A binder to this site on a YdhG-like domain-containing protein must cover two kinds of surface at once. Methionines and aromatic rings, mostly on strands, lie beside lysines and arginines, so burying the nonpolar groups risks stripping water from the charged ones. The binder here is a nanobody, numbered sequentially rather than by an antibody scheme. All structures and binding outcomes are computed, not measured.

Target sequence: MKQLDDFYLKQEEPVKGVFLALKDIILKQDHNITHVLKYGMPFFCYKGKMFCYLWIHKKLKQPYIGIVEGKHFDEPFLIQEARSRMKIMMLNAGKDLPLEQIESILQKALNLYRSGIIKV

Starting nanobody, the initial running best: QVQLQESGGGLVQPGSSLRLSCAASGFTFEEYDMHWVRQAPGKGPEWVSIIIAELIETNYATSVKGRFSISRDNPSKTLYLQMNSLRPEDSAVYYCARSKFDDSSSSDTYRFDYRGQGTQVTVSS

A model of the two together, with the target as the first chain:
Amino acid sequence: MKQLDDFYLKQEEPVKGVFLALKDIILKQDHNITHVLKYGMPFFCYKGKMFCYLWIHKKLKQPYIGIVEGKHFDEPFLIQEARSRMKIMMLNAGKDLPLEQIESILQKALNLYRSGIIKV
Amino acid sequence: QVQLQESGGGLVQPGSSLRLSCAASGFTFEEYDMHWVRQAPGKGPEWVSIIIAELIETNYATSVKGRFSISRDNPSKTLYLQMNSLRPEDSAVYYCARSKFDDSSSSDTYRFDYRGQGTQVTVSS
């Protein structure tokens, strides 16, 4: 979609490269993942149900991955703040992505949808 | 019964600031996304800003980004819009509105199930 491509193109480095890399990583996790722009933000869906998104933390000025059903996970790198069910994984745009950690949490999140704990 | 009541509008000069308030009652305020929408005479409604309860994030229309700031106070069930550097093209009736987060939809136009009566903002020299 043109609006979604424009979102990525308008980002400034180093965040732009991080968001593009994360998009590719997320889309590779499952053939059923689709990508949409919602609320002006990039969301990823498993069989039409949103499971994660990308944004920039307002205070920290660093990119993050939001896990929509994050309350199911207690990993210490997932931060809830004032959210009720969602948690975020903070990233540092100046460092290499922790790929194994990212893929692990994405697969755990997807498994909630695959198993029917989160209905699609 | 669901109620939203906007206040804080007025007649101001260009470059001025105003703070709009929206008092909410009759629903669990903290569970809803809240919006500001404006409508100038003879024009259709224009979405201005959202504060998303589930994400604790905000977003803005390009025309107001950097000048307007949305916030909420859940204990007092009040939504705010801080409007800085006001321009004549910001003149409109401003409405607050609510919506429920829908994680089963594709990207859509916002759906509002309630809005208030509005408060008039007029920016003129």

## Step 1: positions 54, 57 and 103

The nanobody takes glutamate 54 to alanine, glutamate 57 to methionine and aspartate 103 to leucine. Originally, Glu54 forms a salt bridge with target Arg85, Glu57 hydrogen-bonds to target Trp55 and Tyr64, and Asp103 pairs with target Lys49 and Arg85. The combination is predicted to be damaging. No reliable pose emerges to show why, and no single mutation can be blamed.

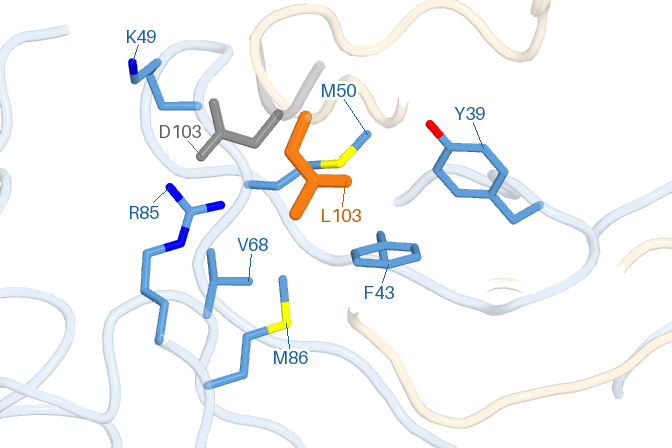
Aspartate 103 to leucine near target Lys49, Met50 and Arg85, with the old side chain gray, the new one orange and target residues blue. In every panel, a dashed line is a polar contact in that particular model; the discussion ignores those that don't recur across predictions.

## Step 2: positions 54, 102 and 110

This step mutates glutamate 54 to leucine, aspartate 102 to serine and tyrosine 110 to phenylalanine. The old residues meet target Arg85, Lys38 and Tyr39, respectively. The result is predicted to be damaging. Lost polar interactions may contribute, but the geometry is too uncertain to tell.

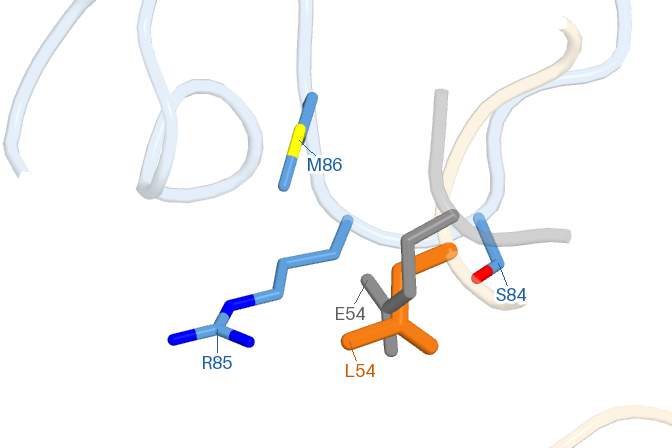
Glutamate 54 to leucine beside target Ser84, Arg85 and Met86.

## Step 3: positions 57, 59 and 101

Glutamate 57 to aspartate accompanies asparagine 59 to tyrosine and phenylalanine 101 to tryptophan. Glu57 bonds to target Trp55 and Tyr64, Asn59 bonds to the backbone of target Tyr39, and Phe101 rests against target Tyr39, Met50 and Met86. The set is predicted to be severely damaging. There is no dependable pose, though the larger rings might crowd target Tyr39.

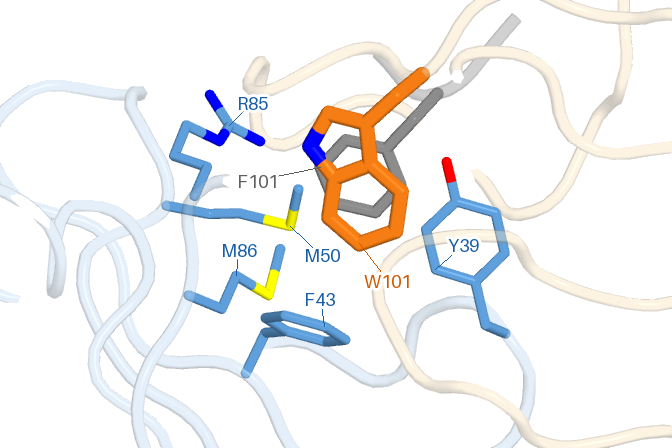
Phenylalanine 101 to tryptophan among target Tyr39, Met50 and Met86.

## Step 4: positions 55 and 107

The mutations are leucine 55 to tyrosine and serine 107 to threonine. Leu55 nestles among target Met41, Phe43, Tyr53 and Met86, whereas Ser107 only grazes target Leu37 and Lys38. Together they are predicted to be severely damaging. The new contacts are unresolved, but tyrosine may be too large for that hydrophobic cluster.

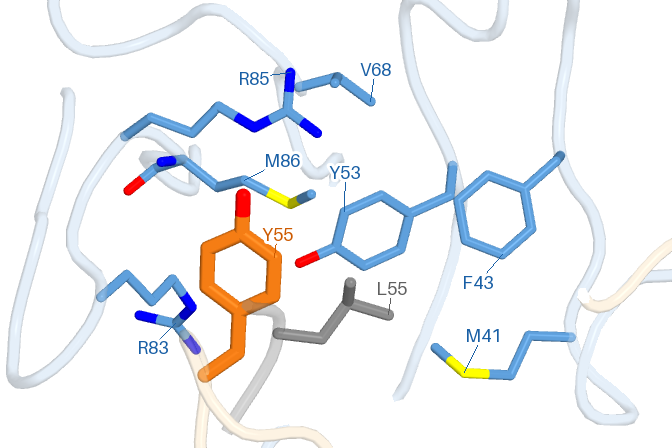
Leucine 55 to tyrosine, overlaid on the earlier pose, with target Met41, Phe43, Tyr53 and Met86.

## Step 5: positions 56, 104 and 110

Isoleucine 56 to valine joins serine 104 to alanine and tyrosine 110 to phenylalanine. Ile56 lies against target Ala82 and Arg83, Ser104 brushes target Gly48 and Lys49, and Tyr110 leans on target Tyr39. This variant is predicted to be damaging and cannot be placed confidently. It shares the loss of the Tyr110 hydroxyl with step 2, although neither step isolates that change.

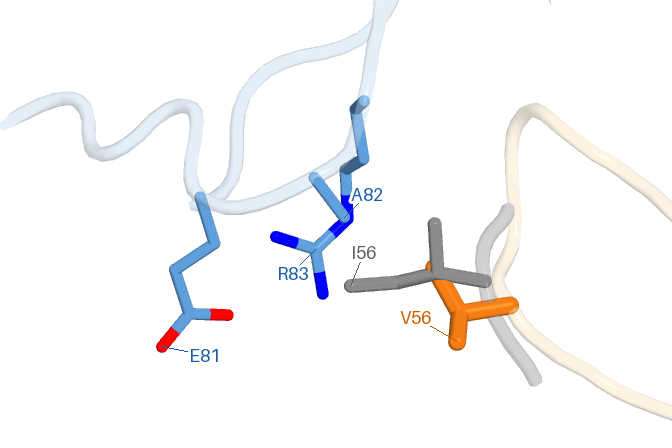
Isoleucine 56 to valine beside target Glu81, Ala82 and Arg83.

## Step 6: positions 59 and 104

Asparagine 59 to tyrosine is paired with serine 104 to threonine. Asn59 hydrogen-bonds to the backbone of target Tyr39, while Ser104 sits at the fringe by target Lys49. The pair is predicted to be severely damaging, with no trustworthy pose. As in step 3, a bulky ring may be unable to replace the small amide.

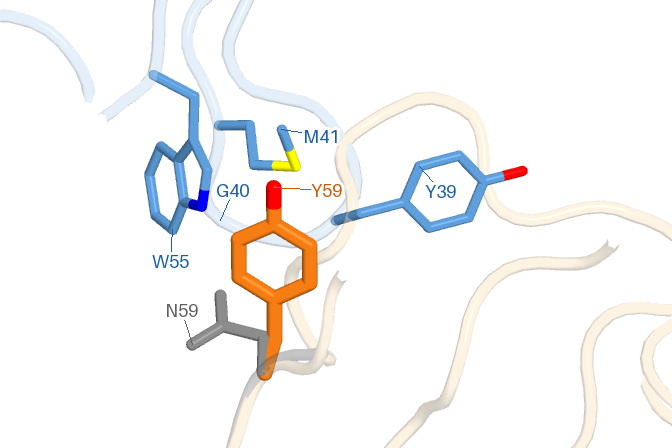
Asparagine 59 to tyrosine, overlaid on the earlier pose, near target Tyr39, Gly40 and Trp55.

## Step 7: positions 101, 104 and 109

Here phenylalanine 101 to tryptophan comes with serine 104 to aspartate and threonine 109 to aspartate. Only Phe101 has substantial contacts, with target Tyr39, Met50 and Met86. The effect is predicted to be severely damaging. Tryptophan's bulk is again a suspect, but without a reliable structure the added charges cannot be excluded.

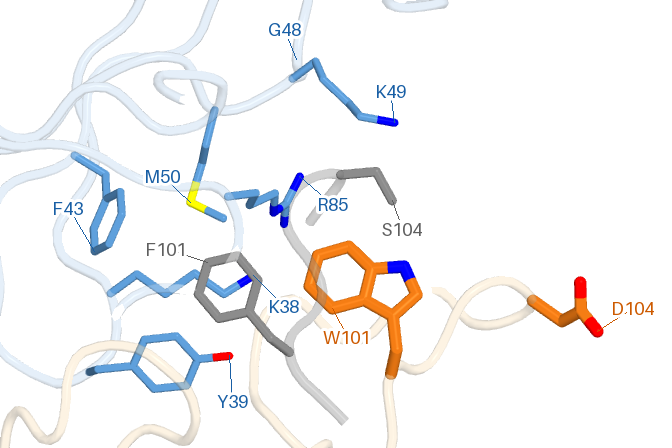
Phenylalanine 101 to tryptophan and serine 104 to aspartate, overlaid on the earlier pose, near target Tyr39, Lys49 and Met50.

## Step 8: positions 33, 56 and 105

This step combines aspartate 33 to alanine, isoleucine 56 to glutamine and serine 105 to aspartate. Ile56 contacts target Ala82 and Arg83, while Asp33 skims target Tyr39 and Ser105 skims target Lys38 and Gly48. The mutations are predicted to be damaging. Polar glutamine may suit position 56 poorly, though the pose is undetermined.

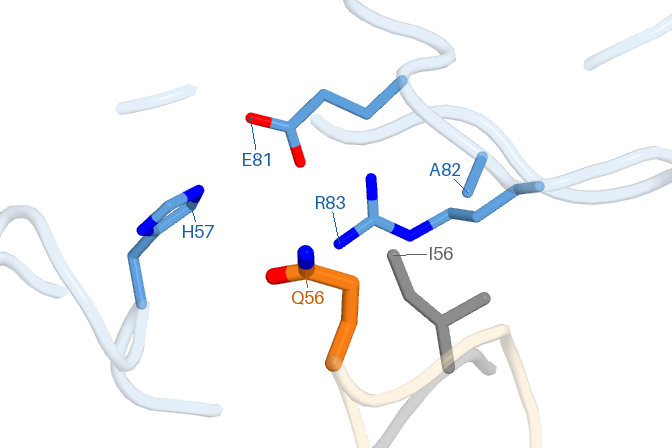
Isoleucine 56 to glutamine near target His57, Ala82 and Arg83.

## Step 9: positions 55, 57 and 106

Leucine 55 to glutamine is made with glutamate 57 to leucine and serine 106 to tryptophan. Leu55 occupies the target's hydrophobic cluster, Glu57 bonds to target Trp55 and Tyr64, and Ser106 has no consistent partner. The outcome is predicted to be severely damaging. No clear pose results, but burying an amide in place of Leu55 would plausibly be costly.

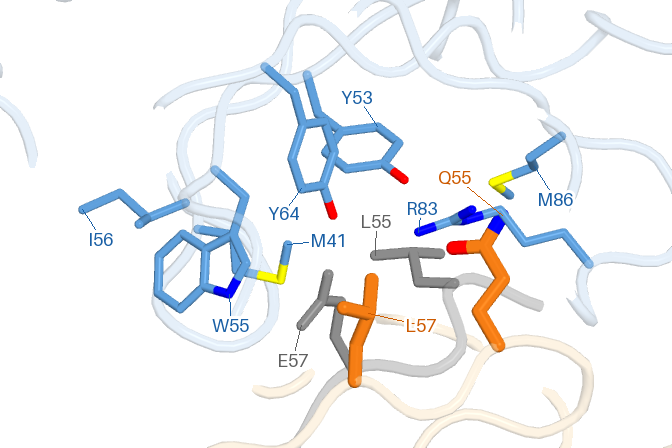
Leucine 55 to glutamine and glutamate 57 to leucine, overlaid on the earlier pose, with target Met41, Tyr53 and Trp55.

## Step 10: positions 55, 57 and 107

The variant carries leucine 55 to tyrosine, glutamate 57 to methionine and serine 107 to tryptophan. On the target, Leu55 meets the cluster around Met41, Glu57 meets Trp55 and Tyr64, and Ser107 just reaches Leu37 and Lys38. It is predicted to be severely damaging, and its placement is uncertain. Tyr55, shared with step 4, again suggests a size limit.

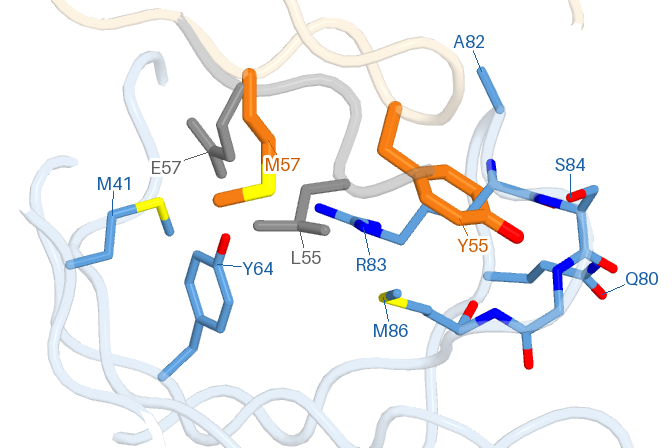
Leucine 55 to tyrosine and glutamate 57 to methionine, overlaid on the earlier pose, near target Met41, Tyr64 and Met86.

## Step 11: positions 53 and 57

The starting design, still the running best, receives alanine 53 to proline and glutamate 57 to methionine. Ala53 makes no persistent contact, and Glu57 hydrogen-bonds to target Trp55 and Tyr64. The pair is predicted to be advantageous and becomes the running best.

Met57 trades those bonds for packing against target Tyr39 and Met41. Binder Glu54 gains hydrogen bonds to target Arg83 and Ser84, while Leu55 loses its backbone bond to target Arg83 and Ile50 leaves target Tyr39. Pro53 has no steady target partner but may restrain the CDR2 loop. That could explain why Met57 fares better here than in steps 1 and 10, although its other companions also differ.

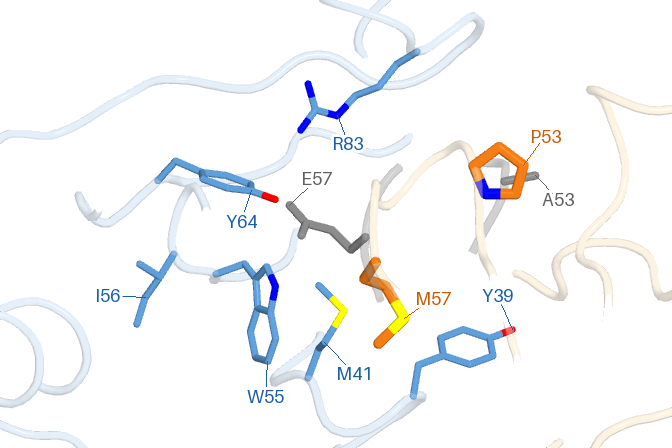
Glutamate 57 to methionine and alanine 53 to proline, with target Tyr39, Met41, Trp55 and Tyr64.

## Step 12: positions 54, 56 and 103

The mutations are glutamate 54 to alanine, isoleucine 56 to valine and aspartate 103 to leucine. Glu54 bonds along the target loop from Arg83 to Met86, and Ile56 touches target Arg83. Asp103 contacts target Lys49 and Met50 and pairs with Arg85, but lies near the like charge of target Glu69. This set is predicted to be advantageous, and all three are carried forward.

The pose shifts. Leu103 settles against target Phe43, Met50 and Val68, Val56 meets target Ala82 and Arg83, and Ala54 makes only glancing contact. Binder Met57 also reaches target Trp55. Added nonpolar burial and relief of repulsion may outweigh the lost polar bonds. Each mutation appeared in a damaging set in step 1 or 5, so context, perhaps Pro53, seems to matter.

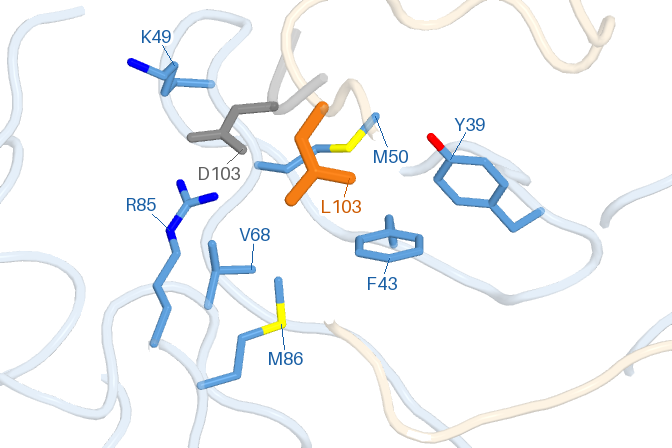
Aspartate 103 to leucine among target Phe43, Met50, Val68 and Arg85.

## Step 13: positions 55, 102 and 105

Leucine 55 to aspartate accompanies aspartate 102 to alanine and serine 105 to glycine. Leu55 sits in the target's hydrophobic cluster, Asp102 makes backbone hydrogen bonds to target Lys38 and Tyr39, and Ser105 makes one to target Lys38. The change is predicted to be severely damaging.

In a shifted pose, Asp55 abandons the cluster for a salt bridge with target Arg83, close to the target's acidic Glu81. The bonds from positions 102 and 105 disappear, and Leu103 loses target Met50. One salt bridge probably cannot repay so much lost packing and hydrogen bonding.

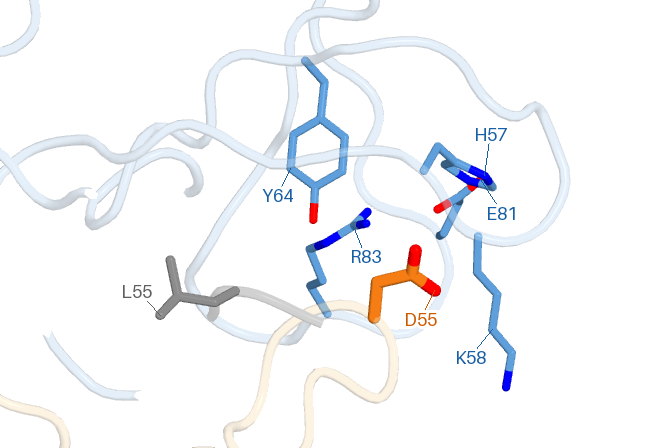
Leucine 55 to aspartate, with the old binder overlaid on the new pose, near target Glu81 and Arg83.

## Step 14: positions 57, 102 and 108

This step makes methionine 57 to glutamate, aspartate 102 to serine and aspartate 108 to serine. Met57 rests on target Met41 and Trp55, Asp102 bonds to target Lys38 and Tyr39, and Asp108 lies against target Leu37 and Lys38 while bonding to the Tyr39 backbone. The combination is predicted to be damaging, so the step 12 design stands.

Glu57 recovers its bonds to target Trp55 and Tyr64 but gives up Met41. Ser102 keeps only the bond to target Tyr39, and Ser108 makes little contact. Nonpolar packing may be worth more than hydrogen bonds at position 57, though the other losses could contribute.

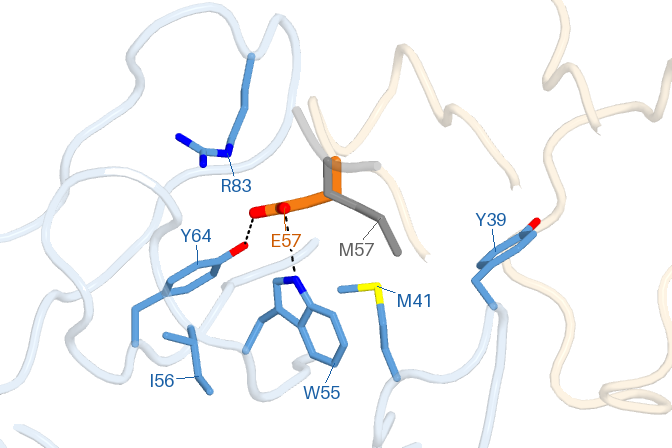
Methionine 57 to glutamate beside target Met41, Trp55 and Tyr64.

## Step 15: positions 30, 31 and 108

Glutamate 30 to lysine and glutamate 31 to aspartate, both in CDR1, join aspartate 108 to serine. Neither glutamate engages the target steadily, whereas Asp108 contacts target Leu37, Lys38 and Tyr39. The variant is predicted to be advantageous and becomes the running best.

Lys30 and Asp31 remain without steady partners, Ser108 merely brushes target Gln3 and Leu37, and binder Ile50 regains target Tyr39. These contacts do not readily explain the gain.

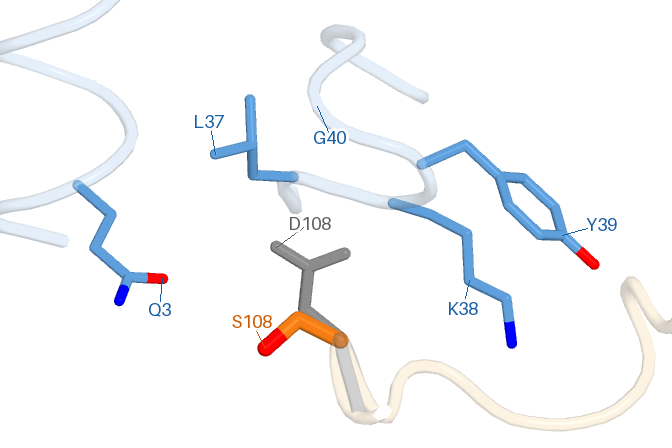
Aspartate 108 to serine near target Gln3, Leu37, Lys38 and Tyr39.

## What the predictions favor

The step 15 design is the best overall and is predicted to bind far better than the start. It carries Lys30, Asp31, Pro53, Ala54, Val56, Met57, Leu103 and Ser108.

Final sequence: QVQLQESGGGLVQPGSSLRLSCAASGFTFKDYDMHWVRQAPGKGPEWVSIIIPALVMTNYATSVKGRFSISRDNPSKTLYLQMNSLRPEDSAVYYCARSKFDLSSSSSTYRFDYRGQGTQVTVSS

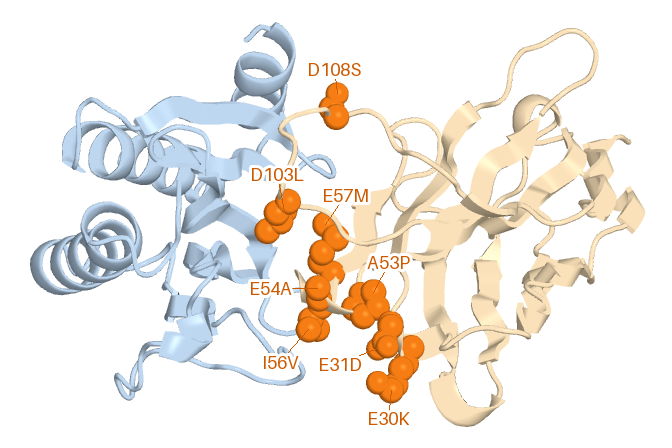
The whole final complex, with the target pale blue, the binder pale orange and side chains that differ from the start as orange spheres.

The predictions favor a nonpolar core of moderately sized side chains from CDR2 and CDR3. Binder Leu55 fits among target Met41, Phe43, Tyr53 and Met86. Around it, Met57 covers target Met41 and Trp55, Leu103 covers target Phe43, Met50 and Val68, and Val56 meets target Ala82 and Arg83. Those three appear in improved designs only alongside Pro53, so they are best kept with it.

Target Tyr39 is a second focus, surrounded by binder Ile50, Ile52, Phe101 and Tyr110, with its backbone bonded to the small polar Asn59. Binder Asp102, Ser105 and Ser107 add backbone hydrogen bonds to target Lys38, while the original salt bridges appear dispensable.

The models disfavor combinations containing tyrosine, glutamine or aspartate at binder position 55, tyrosine at 59, tryptophan at 101 and, less strongly, phenylalanine at 110, although none was tested alone. Despite its positive charges, this site is predicted to reward well-fitted hydrophobic packing and backbone hydrogen bonds over charge pairing.